Designing an antibody Fv against acylphosphatase

The most distinctive residue of this site is the target's N-terminal methionine, which in the starting model reaches between the antibody's two variable domains as far as the framework. The target is an acylphosphatase from Roseobacteraceae. All structures and binding effects here are computed; none is measured.

Target sequence: MTRPIATEARIRGRVQGVAFRAWTQAQAEKQELRGWVTNNPDGSVSALFVGPKAIVDDMVAQLWGGPGAAVVEDVAAREVDIPAELPEVFMILR

Starting Fv: VH: EVQLVESGGGLVQPGGSLRLSCAASGFTISSYMMHWVRQAPGKGLEWVAYIYLNLGFKSYADSVKGRFTISADTSKNTAYLQMNSLRAEDTAVYYCARNGWTLDHYDVYWGQGTLVTVSS VL: DIQMTQSPSSLSASVGDRVTITCRASQSVYDDLAWYQQKPGKAPKLLIYSASNLQSGVPSRFSGSRSGTDFTLTISSLQPEDFATYYCQQEYYDTPTFGQGTKVEIK

Numbering is sequential along each chain. Binder residues are marked heavy-chain or light-chain, and all others belong to the target.

1. The first design makes heavy-chain M33H/H35I in CDR-H1, where the methionine lies against T2, R3 and P4 and the histidine against M1. When introduced, the pair is predicted to impair binding severely. No reliable pose emerges, so there are no new contacts to read. Both positions line the N-terminal pocket, and either change could spoil its fit.

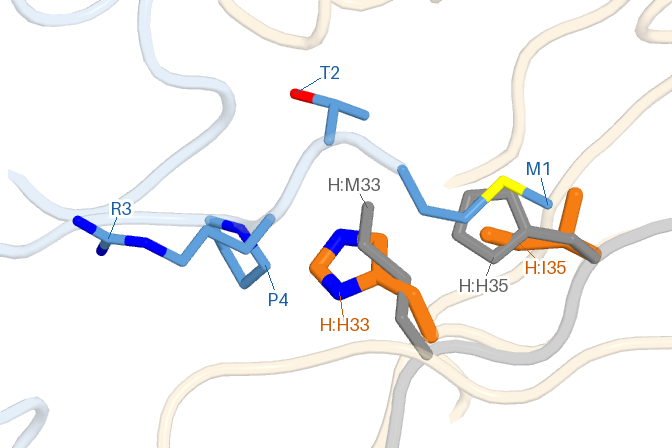
Heavy-chain M33H/H35I overlaid on the earlier pose beside M1 to P4, with old side chains gray, new ones orange and target residues blue. In every panel, a dashed line is a polar contact in that particular model; the text goes by what most predictions agree on, which may be fewer bonds.

2. Heavy-chain Y52R/F57M comes with light-chain E91R. Both CDR-H2 rings touch P4, the phenylalanine also covers V50, G51 and P52, and the glutamate hydrogen-bonds to the M1 backbone. This variant loses a great deal of predicted affinity and has no dependable pose. Stripping rings from a proline-rich patch could be responsible, as could reversing a charge beside the terminus.

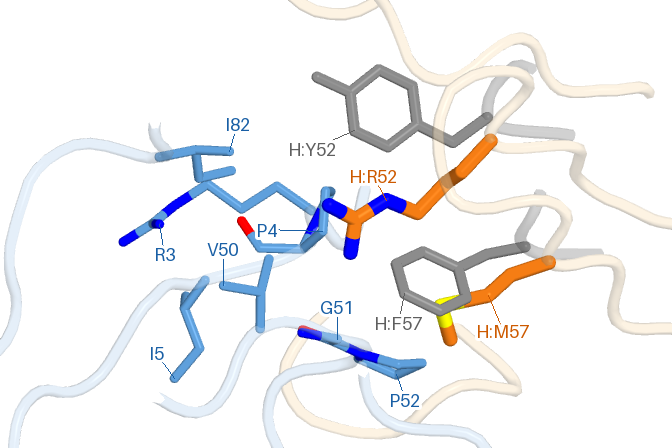
Heavy-chain Y52R/F57M overlaid on the earlier pose, near P4, V50, G51 and P52.

3. Heavy-chain G100T/Y106Q in CDR-H3 is combined with light-chain Y30K. Of the old residues, only heavy-chain Y106 has a steady contact, a hydrogen bond to the M1 backbone. With these changes the modelled interaction is greatly reinforced, and all three are carried forward. That bond disappears, the lysine just grazes D57, and heavy-chain L55 meets P4. These small shifts do not explain so large a gain.

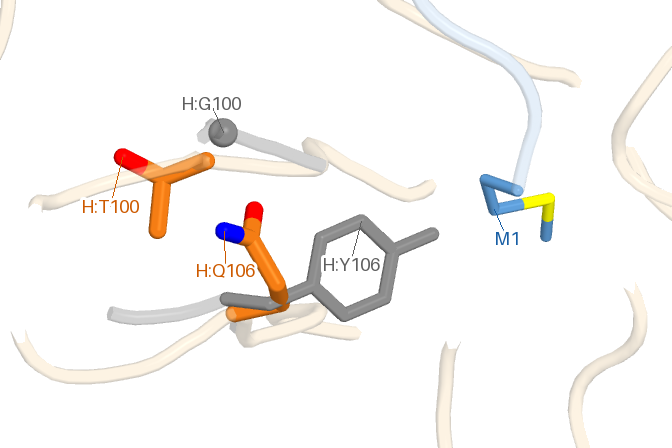
Heavy-chain G100T/Y106Q near M1.

4. Light-chain Y92N/D94W alters CDR-L3. The tyrosine rests along the helix at K53, A54 and D57, hydrogen-bonding to the last two, while the aspartate touches P52. Relative to the best design so far, the pair is predicted to disfavor complex formation strongly. The pose becomes uncertain. Asparagine may cover too little helix, or tryptophan may crowd the proline.

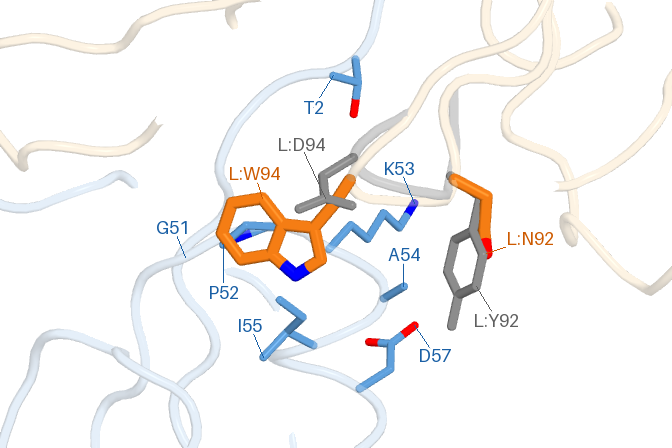
Light-chain Y92N/D94W overlaid on the earlier pose, near P52, K53, A54 and D57.

5. Light-chain Y93V replaces a tyrosine that leans on A54 and bonds to T2 through its own backbone. With valine, the binder is expected to grip the target less well. The T2 bond survives, but the A54 contact goes, along with the backbone bond from light-chain Y92 to A54 and the contact of heavy-chain L55 with P4. Valine is probably too short to reach the helix.

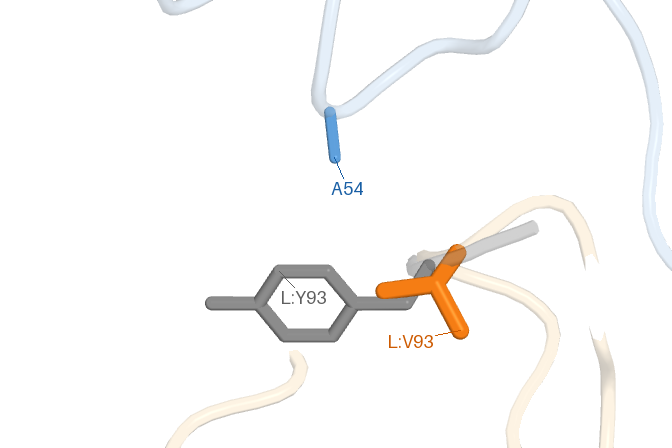
Light-chain Y93V beside A54.

6. Light-chain Y93R tries a long, charged side chain in place of the same ring against A54. As long as it is included, the binder is predicted to fall far behind the best design so far. The model finds no convincing pose. Length alone evidently does not suffice, which suggests that the flat aromatic face suits this alanine.

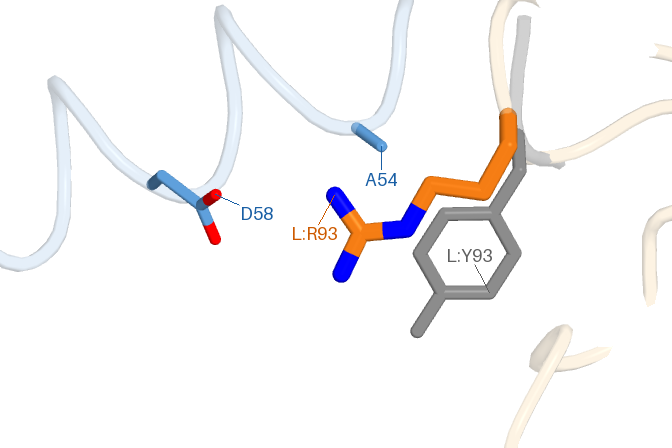
Light-chain Y93R near A54 and D58.

7. Heavy-chain M33V shortens the side chain lying across T2, R3 and P4. On its own, this change improves predicted binding, and it is kept. Valine holds only R3 firmly, but heavy-chain H35 now touches T2 and bonds to its backbone, and heavy-chain Y50 reaches P4. The two contacts lost elsewhere in design 5 also lapse here. The smaller residue probably lets the N-terminal segment settle against its neighbors.

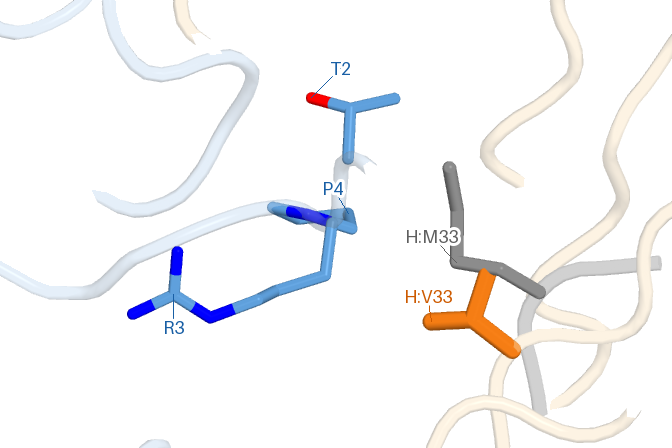
Heavy-chain M33V beside T2, R3 and P4.

8. Heavy-chain G56Y/L103I joins light-chain Y92K. The glycine skims R34, the leucine sits against E79 and V80, and the tyrosine covers the helix and bonds to D57. The variant's computed affinity drops sharply. Both heavy-chain positions keep their contacts, while the lysine forms a salt bridge with D57 but gives up the packing along the helix. An exposed ion pair may poorly replace that ring, though the other changes could contribute.

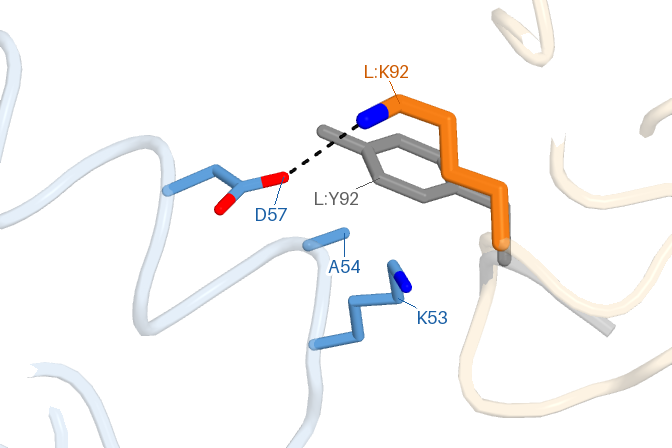
Light-chain Y92K beside K53, A54 and D57.

9. Heavy-chain T100Y is paired with light-chain K30Y/E91Q. The threonine has no steady partner, the lysine brushes D57, and the glutamate nestles against M1 and T2, hydrogen-bonding to both. These changes are predicted to undermine the interaction badly, and no trustworthy pose remains. Glutamate may be pairing with the positive N-terminal amino group, which neutral glutamine would do less well, but its share is not isolated.

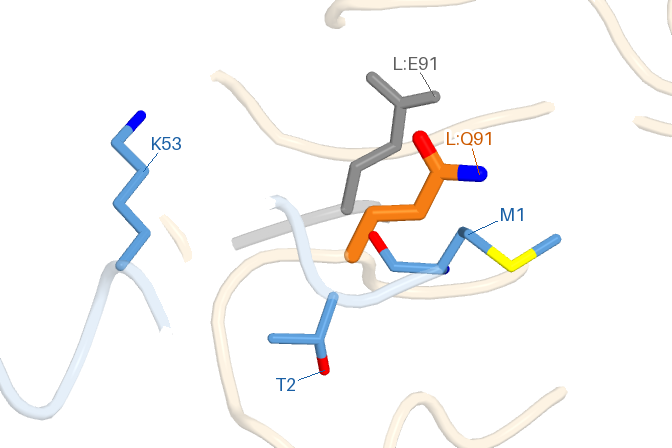
Light-chain E91Q near M1, T2 and K53.

10. Heavy-chain L55T accompanies light-chain E91L. The leucine being replaced touches L86 and bonds to R34 through its backbone, and the glutamate again holds M1 and T2. Compared with the best design so far, the pair seems to disfavor the modelled complex heavily. Its placement is unresolved. Leucine has no side-chain group to bond with the M1 backbone, and threonine may fall short of L86.

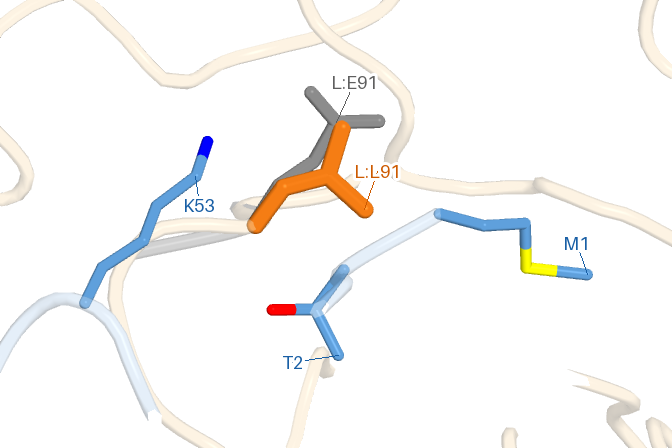
Light-chain E91L overlaid on the earlier pose, near M1, T2 and K53.

11. Light-chain D94S removes a carboxylate whose only steady contact is with P52. With serine, the binder's predicted grip is much weaker. Yet P52 is still touched, light-chain Y92 regains its backbone bond to A54, and heavy-chain L103 merely loses V80. The contacts do not account for this, although a longer-range effect of the charge is possible.

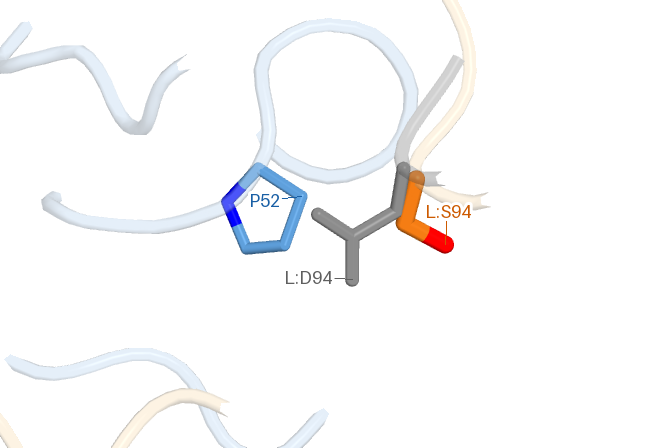
Light-chain D94S beside P52.

12. Heavy-chain F57Y adds a hydroxyl to the ring set among P4, R34, V50, G51 and P52. Carrying it, the binder is expected to underperform the best design so far. Tyrosine bonds to the backbones of E32 and V50 and keeps G51 and P52, but loses the rest of its packing. Heavy-chain Y50 also leaves P4, and heavy-chain L55 leaves L86. Satisfying the hydroxyl apparently displaces the ring.

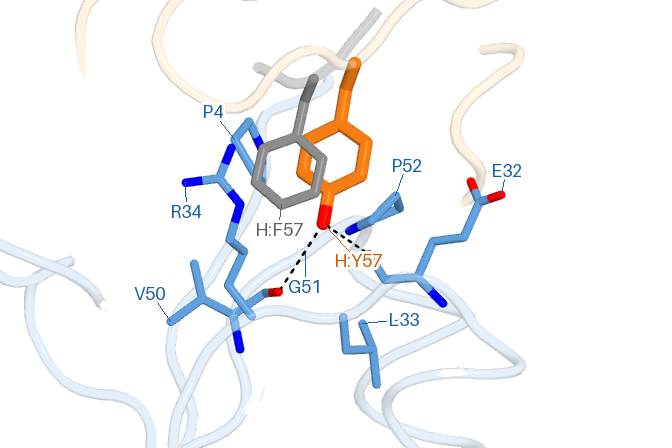
Heavy-chain F57Y among P4, E32, R34, V50, G51 and P52.

13. Heavy-chain W101M comes with light-chain P96S, replacing a tryptophan against R3 and a proline against T2. Together they improve predicted binding, and both are kept. Methionine turns to I82 while serine stays with T2. Heavy-chain L103 gains a backbone bond to D81 and light-chain E91 one to K53, though heavy-chain N99 loses its bond to T2. A flexible, nonpolar side chain may draw CDR-H3 toward the I82 loop, but either change could drive the gain.

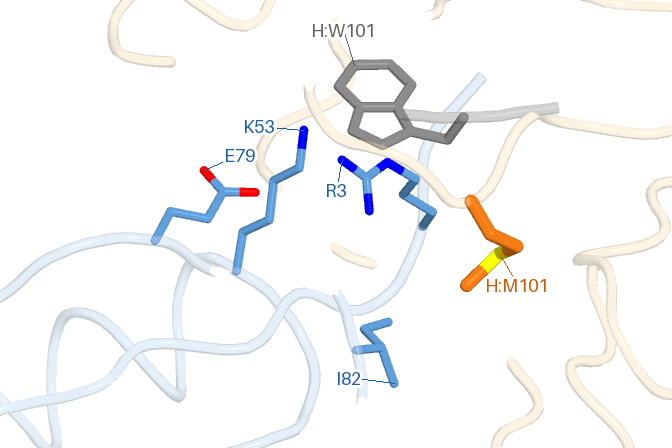
Heavy-chain W101M near R3, K53, E79 and I82.

14. Heavy-chain V33Y/M101L replaces a valine that now only skims T2, R3 and P4, and the methionine on I82. This variant loses much of its modelled affinity. Tyrosine presses against R3 and P4, while leucine leaves I82 and scarcely reaches R3. Heavy-chain F57 loses G51 and P52, and light-chain Y36 loses its bond to M1. The larger ring may wedge the target away, although the lost I82 contact could also matter.

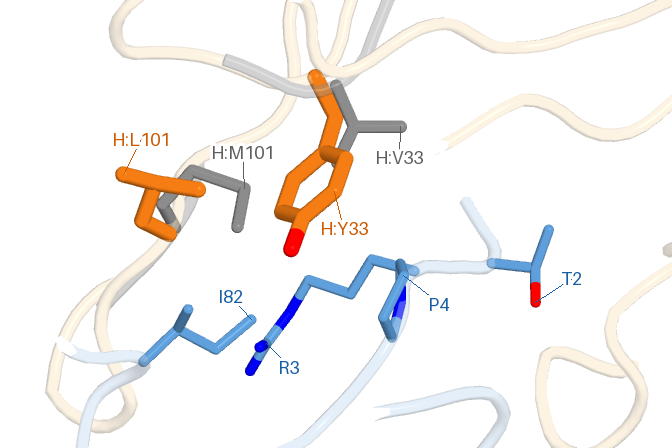
Heavy-chain V33Y/M101L near T2, R3, P4 and I82.

15. Heavy-chain T100Y is combined with light-chain E91Q/S96A. The threonine grazes R3, the glutamate bonds to M1, T2 and K53, and the serine touches T2. These changes are predicted to weaken the interaction. Alanine keeps T2 and tyrosine finds no steady partner, while glutamine loses the bonds to M1 and K53. Heavy-chain M101 swings from I82 to R3, and the D81 bond goes. Looser anchoring of the terminus or of the I82 loop could be the cause.

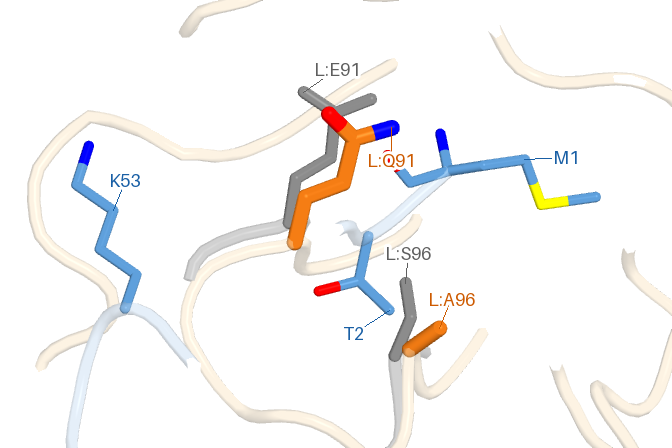
Light-chain E91Q/S96A near M1, T2 and K53.

The best design overall is design 13, which carries heavy-chain M33V/G100T/W101M/Y106Q and light-chain Y30K/P96S. It has a confidently modelled interface and is predicted to bind far better than the start.

Final Fv: VH: EVQLVESGGGLVQPGGSLRLSCAASGFTISSYVMHWVRQAPGKGLEWVAYIYLNLGFKSYADSVKGRFTISADTSKNTAYLQMNSLRAEDTAVYYCARNTMTLDHQDVYWGQGTLVTVSS VL: DIQMTQSPSSLSASVGDRVTITCRASQSVKDDLAWYQQKPGKAPKLLIYSASNLQSGVPSRFSGSRSGTDFTLTISSLQPEDFATYYCQQEYYDTSTFGQGTKVEIK

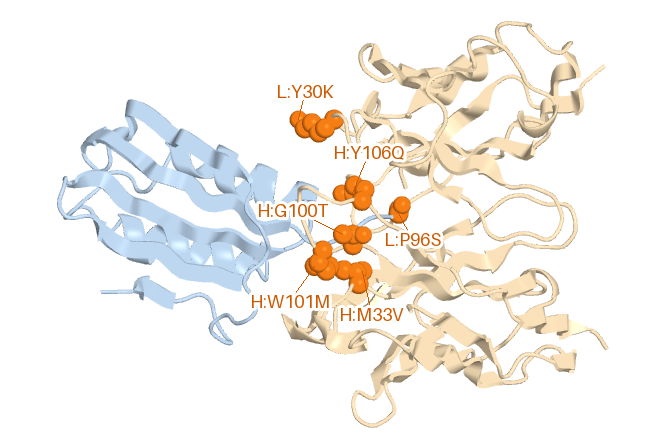
The final complex, with the target pale blue, the binder pale orange and side chains that differ from the start as orange spheres.

The predictions favor a binder that encloses M1, with heavy-chain H35, V37, V108 and W110 forming the walls, and heavy-chain N99 and light-chain Y36, Q89 and E91 bonding to its backbone. Every design replacing that glutamate fares worse, though always with other changes present. Beside T2 to P4, a small valine at heavy-chain position 33 is preferred, and rings there look unpromising.

Around the pocket, the models favor heavy-chain F57 on the P4 and V50 to P52 patch, light-chain Y92 and Y93 along the helix, and light-chain D94 beside P52, with light-chain D32 pairing with K53. Nonpolar heavy-chain M101 and L103 suit the stretch from E79 to I82, although the methionine's benefit is seen only together with light-chain S96. The predictions argue against shrinking light-chain Y93 or making it charged, removing the light-chain D94 carboxylate, and trading well-seated aromatic packing for a new hydrogen bond or salt bridge.